Biochemist: The target is a HAD family hydrolase from Gammaproteobacteria: MSADRRFDLIIFDWDGTLADSAAQIVTAMQGAIDELQLPSRTDHEIRDLIGLGLNDVLTRLYPELDADEIMQLLISYRDRYLANQPPEAPLFAGALEALEKLNEHQYLLAVATGKSRKGMVRSFKRHERVGQLMASSRTADETASKPDPLMLRELLAELDVPAERALMVGDTEYDTQMAAALGMAVVGVECGVHHGDRLRAAGAEAVIEYVAQLPLWLGHR

The starting design is a 67-residue minibinder: DEEEEELREEIIEIINEGMEEFGGGSRIVLAMIDEDDREEFRKIMDKIIERMREALEEYRERKRRRR

Where does it sit?

Structural biologist: Every structure and outcome here is computed, and none is measured. The binder's two helices cover a helical patch including target Leu54, Ala67, Ile70, Met71, Leu74, Tyr81 and Leu82, and their connecting loop reaches target Ile25. Binder Asp46 and Arg60 form salt bridges with target Arg78 and Asp68, respectively.

Biochemist: What does Arg27→Leu/Asp46→Gln/Leu56→Arg do to the binder?

Structural biologist: Predicted affinity is far lower, and no reliable pose emerges. The mutant removes the charge paired with target Arg78 and puts arginine where leucine rests against target Ala67, Asp68 and Met71. Either could matter.

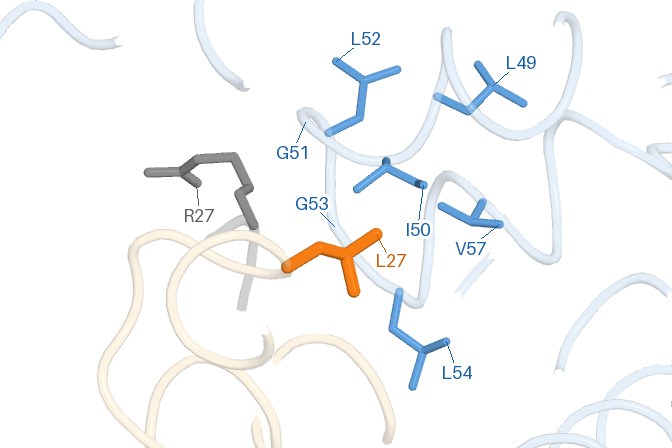
Arg27→Leu overlaid on the parent pose, with the old side chain gray, the new one orange, and target residues including Gly51 and Leu52 blue. Here and below, any dashes link polar atoms that lie close in one sampled model; the description keeps to bonds found in a majority of the models.

Biochemist: And Asn16→Gln/Arg42→Ala?

Structural biologist: It scores far below the parent sequence and cannot be placed confidently. Alanine may forfeit the contact with target Leu82, while binder Asn16 only grazes target Asn55. These contacts hardly explain so large a drop.

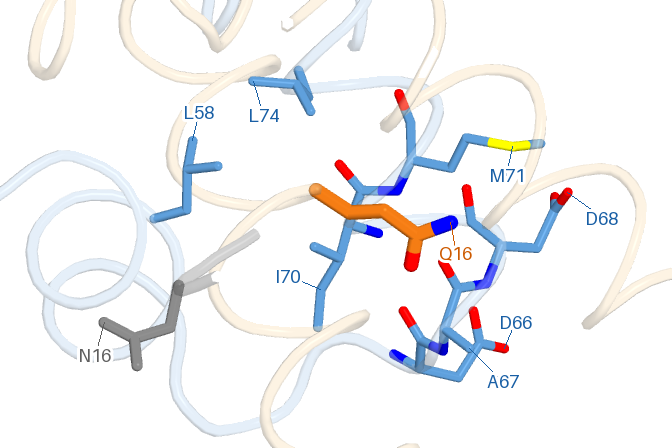
Asn16→Gln overlaid on the parent pose, with target Leu58, Ile70 and Met71.

Biochemist: What about Arg27→Lys/Glu35→Gln/Asp46→Tyr/Ile49→Leu?

Structural biologist: The predicted effect is strongly negative, leaving the pose uncertain. Tyrosine cannot keep the salt bridge to target Arg78, and leucine may fit target Leu74 and Ile75 differently, but neither change is isolated.

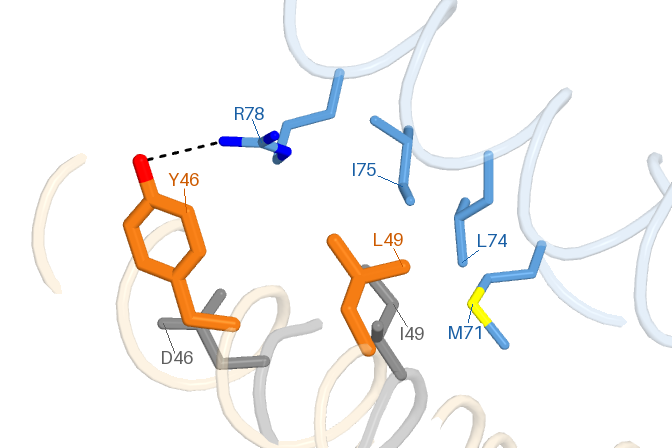
Ile49→Leu/Asp46→Tyr beside target Met71, Leu74, Ile75 and Arg78.

Biochemist: How does Arg8→Glu/Ala31→Lys/Arg53→Ile fare?

Structural biologist: The modelled interaction gets much weaker, with no trustworthy pose. Binder Arg8 hydrogen-bonds to the backbone of target Pro63 and Leu65. Glutamate cannot donate those bonds, which plausibly contributes.

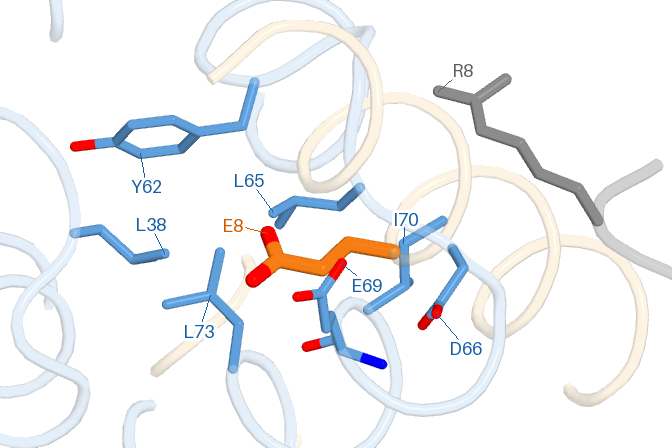
Arg8→Glu overlaid on the parent pose, with target Tyr62, Leu65 and Ile70.

Biochemist: And Glu35→Leu/Phe41→Val/Asp46→Pro?

Structural biologist: That is predicted to be very harmful, and the placement is unresolved. Valine lacks the ring that lies against target Tyr81 and Leu82. Proline removes the partner of target Arg78 and may distort the binder's second helix.

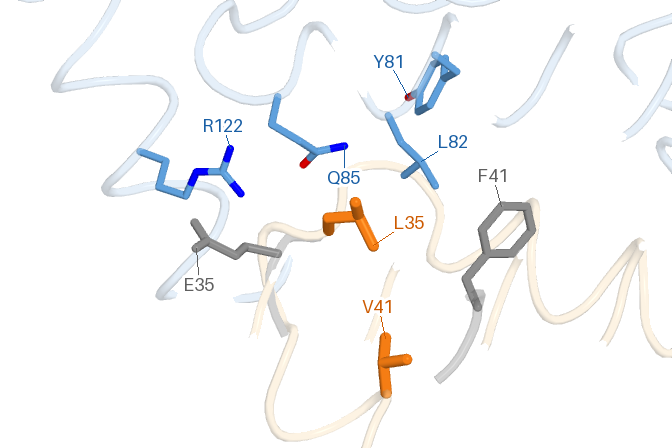
Glu35→Leu/Phe41→Val with target Tyr81, Leu82, Gln85 and Arg122.

Biochemist: What happens with Ile12→Leu/Ile28→Glu?

Structural biologist: Predicted affinity is higher, so this becomes the parent sequence. In the first helix, binder Leu12 trades contact with target Thr59 for light touches on target Asn55 and Ile70. In the loop, binder Glu28 meets target Gly51, whereas isoleucine has no consistent partner. Binder Asp34 also gains a salt bridge to target Arg122. A better-seated loop may be the reason, though the changes cannot be separated.

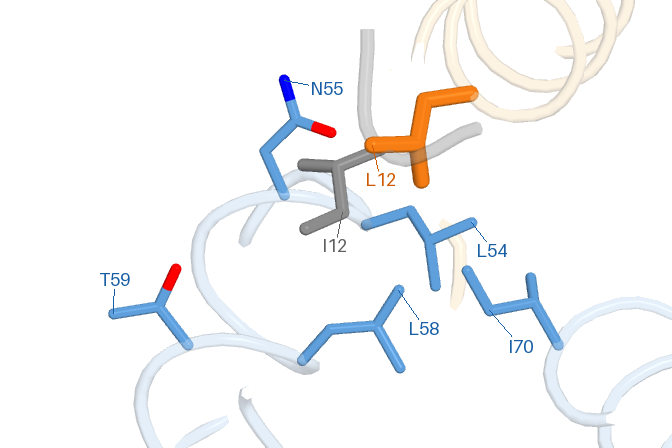
Ile12→Leu with target Asn55, Thr59 and Ile70.

Biochemist: What of Ile33→Val/Arg42→Tyr/Ile48→Val?

Structural biologist: This mutant scores far below its parent, without a dependable pose. In the parent sequence, binder Ile33 contacts target Tyr81, binder Arg42 meets target Leu82, and binder Ile48 brushes target Leu74. Packing may suffer, but the cause is unclear.

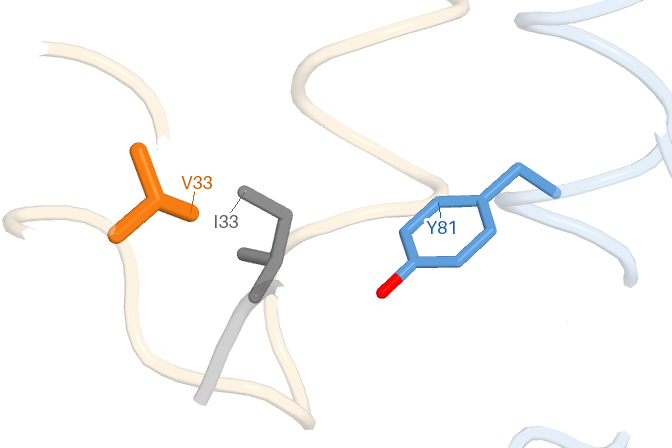
Ile33→Val overlaid on the parent pose, with target Tyr81.

Biochemist: And Val29→Lys/Leu30→Pro/Met32→Ile/Leu56→Val?

Structural biologist: The modelled interaction gets stronger, and all four changes carry forward. The pose shifts. Where valine has no steady partner, binder Lys29 forms salt bridges with target Asp13 and Asp171, hydrogen-bonds to the backbone of target Asp15, and lies against target Thr172 and Val193. A long, positive side chain suits that acidic pocket.

This may offset some losses. Binder Pro30 gives up leucine's hydrophobic contacts, including target Ile25 and Ile50. Binder Ile32 keeps only target Asp15 and Ser21, and binder Val56 only target Met71. Binder Glu28 gains a salt bridge to target Lys146 but approaches the like charges of target Asp13 and Asp171.

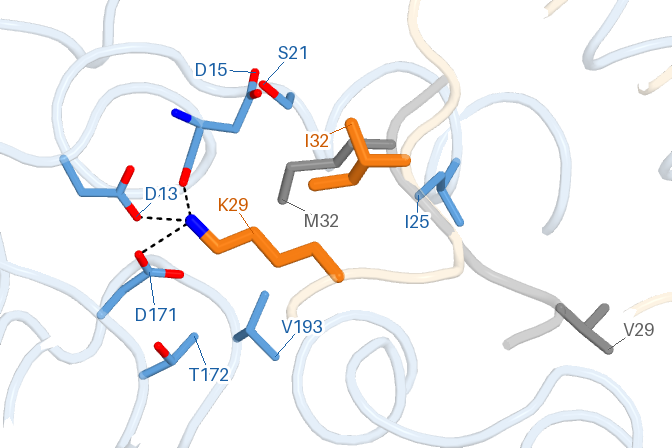
Met32→Ile/Val29→Lys with target Asp13, Asp15, Ser21 and Asp171.

Biochemist: How about Asn16→Arg/Ala31→Leu/Arg42→Glu?

Structural biologist: The predicted effect is positive, making this the new parent sequence. Binder Arg16 makes fuller contact with target Asn55, and binder Leu31 reaches target Leu54, where alanine only skims the surface. Binder Glu42 keeps the contact with target Leu82 and adds a salt bridge to target Arg78. Both packing and charge pairing could contribute.

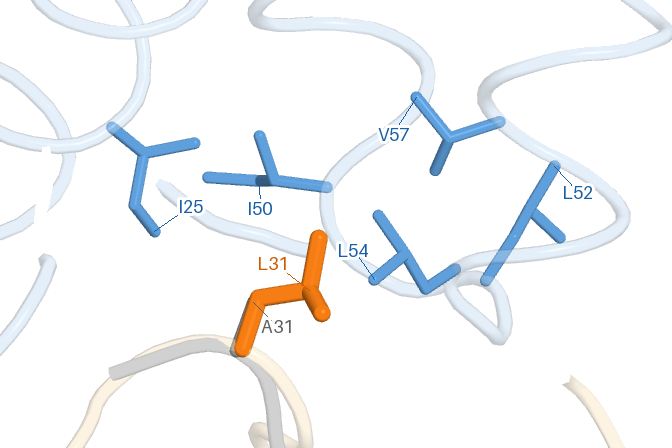
Ala31→Leu among target Ile25, Ile50, Leu54 and Val57.

Biochemist: And Leu7→Ile/Lys29→Leu?

Structural biologist: Predicted affinity is lower. Binder Ile7 still meets target Ala67, but binder Leu29 retains only target Val193, losing lysine's salt bridges and backbone hydrogen bond. Binder Asp36 also loses its bond to target Ser116. The missing positive charge is the likelier cause.

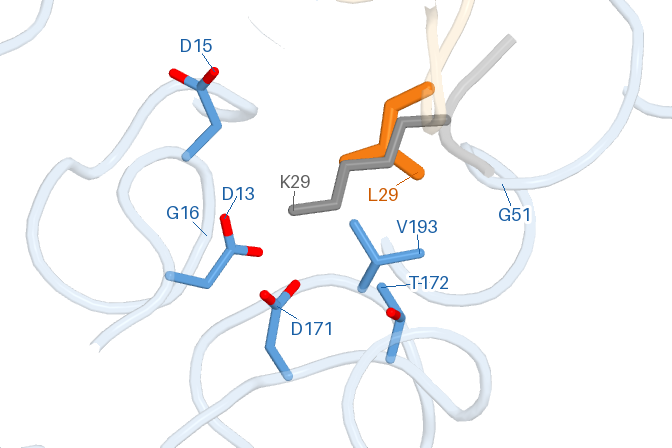
Lys29→Leu with target Asp13, Asp15, Asp171 and Val193.

Biochemist: What does Ile11→Leu/Met52→Trp/Arg53→Lys do?

Structural biologist: It scores below the parent sequence. Binder Leu11 adds target Met71, binder Trp52 exchanges target Leu74 for Asp68, and binder Lys53 loses arginine's faint contacts. Despite small gains elsewhere, binder Arg8, Leu12 and Arg16 lose contacts with target Pro63, Ile70 and Asn55, respectively. Perhaps the reshaped side chains nudge the first helix.

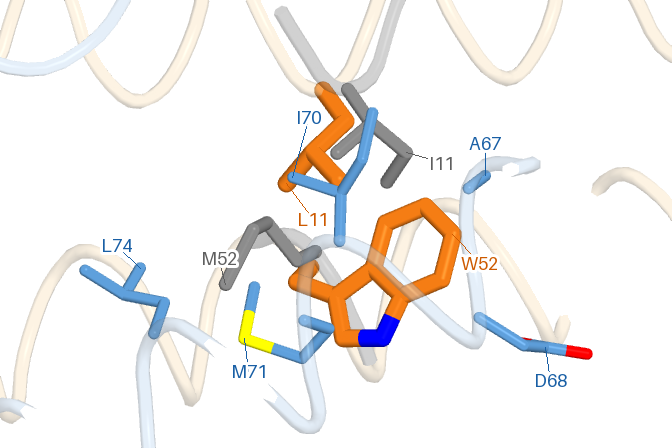
Met52→Trp/Ile11→Leu with target Ala67, Asp68, Ile70, Met71 and Leu74.

Biochemist: And Arg8→Trp/Pro30→Phe?

Structural biologist: The modelled interaction gets far weaker. Binder Trp8 lies against target Thr59, Asp66, Ala67 and Ile70 but lacks arginine's hydrogen bonds to the target backbone. Binder Ile11 and Leu12 both leave target Ile70, suggesting that the ring crowds them out. Binder Phe30 loses proline's contact with target Gly51 and finds no replacement.

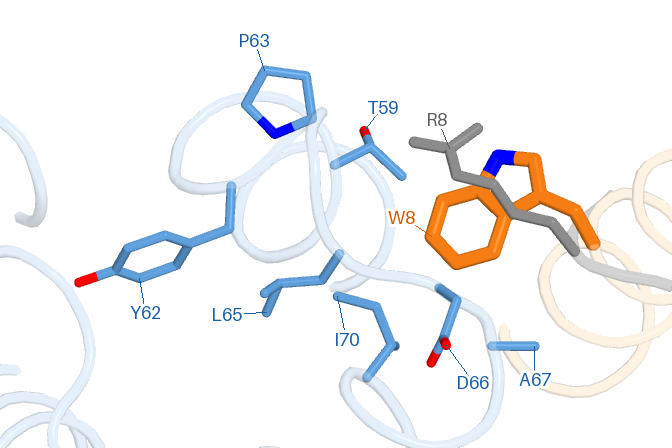
Arg8→Trp with target Thr59, Pro63, Leu65 and Ile70.

Biochemist: What about Ile33→Val/Asp34→Glu/Arg38→Tyr?

Structural biologist: Predicted affinity is about the same, and the parent sequence stays. Binder Val33 still meets target Tyr81 and adds a backbone hydrogen bond. Binder Glu34 bonds to target Ser116 and touches target Lys115, but loses the bridge to target Arg122. Binder Tyr38 swaps bonds to the backbone of target Tyr81 and Leu82 for contact with target Gln85. Gains and losses seem to balance. Valine at binder position 33 thus looks tolerable here, despite its place in an earlier low-scoring mutant.

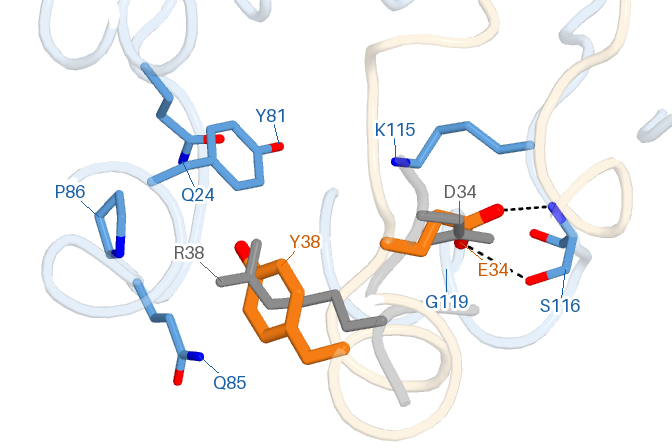
Arg38→Tyr/Asp34→Glu with target Tyr81, Gln85, Lys115 and Ser116.

Biochemist: And Leu7→Trp/Arg27→Val/Phe41→Asp?

Structural biologist: The combination is predicted to be very harmful. Binder Asp41 loses the contacts with target Tyr81 and Leu82, a surface probably ill suited to a carboxylate. Binder Trp7 only grazes target Ala67, and binder position 27 has no steady partner either way. The pose shifts, breaking the bridges from binder Glu28 and Lys29 to target Lys146 and Asp13, respectively.

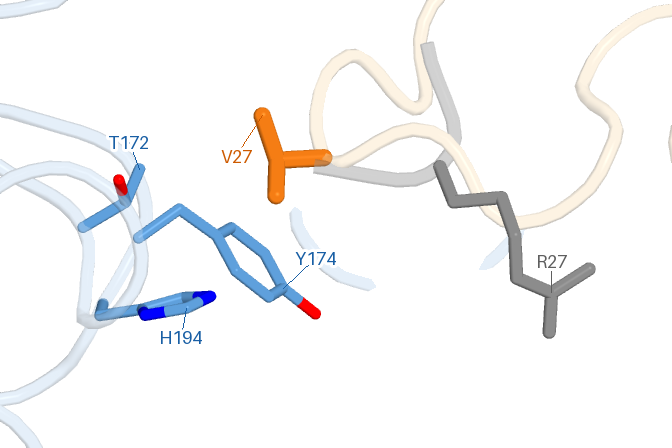
Arg27→Val with the parent binder overlaid on the new pose, showing target Thr172, Tyr174 and His194.

Biochemist: How does Pro30→Ser/Met52→Ile compare?

Structural biologist: Its predicted effect is negative. Binder Ser30 leaves target Gly51 and just brushes target Leu52, while binder Ile52 keeps target Met71 but loses target Leu74. Binder Ile11 and Arg38 also lose contacts with target Ile70 and Tyr81, respectively. A looser loop or isoleucine's shorter reach could be responsible.

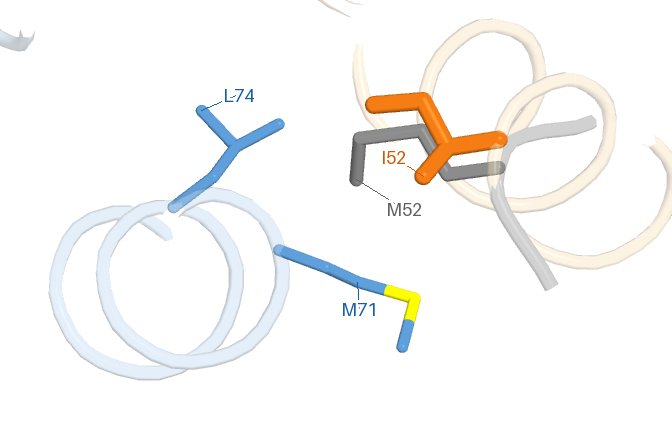
Met52→Ile with target Met71 and Leu74.

Biochemist: Which design is best overall?

Structural biologist: The one carrying Ile12→Leu/Asn16→Arg/Ile28→Glu/Val29→Lys/Leu30→Pro/Ala31→Leu/Met32→Ile/Arg42→Glu/Leu56→Val. Its predicted affinity is far higher than the starting design's, and its interface is confidently modelled: DEEEEELREEILEIIREGMEEFGGGSREKPLIIDEDDREEFEKIMDKIIERMREAVEEYRERKRRRR

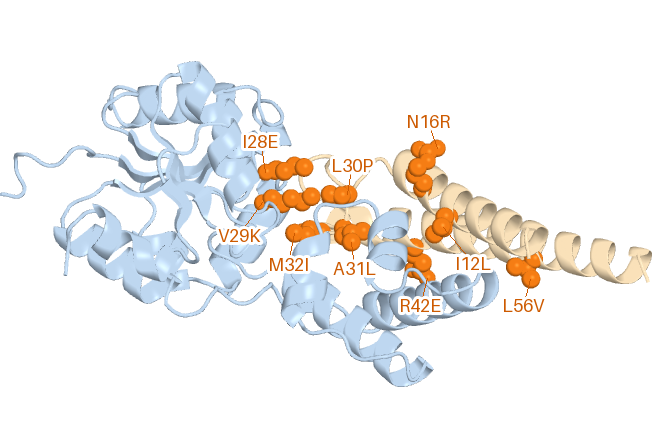
The final complex, with the target pale blue, the binder pale orange, and side chains that differ from the start as orange spheres.

Biochemist: So what does this target want from a binder?

Structural biologist: Since changes come in groups, individual preferences are inferences. The predictions favor a hydrophobic helical face, with binder Ile11 against target Ile70, aromatic binder Phe41 against target Tyr81 and Leu82, and flexible binder Met52 reaching target Leu74. Around it, they favor binder Arg8 donating hydrogen bonds to the target backbone, and acidic binder residues 42 and 46 beside target Arg78.

In the loop, they favor positive binder Lys29 at target Asp13 and Asp171, with binder Glu28 paired to target Lys146, binder Pro30 on target Gly51, and binder Leu31 on target Leu54. On the binder, they argue against removing the charge at 29 or 46, replacing Arg8 or Pro30, shrinking or charging Phe41, and putting a bulky or branched side chain at 52.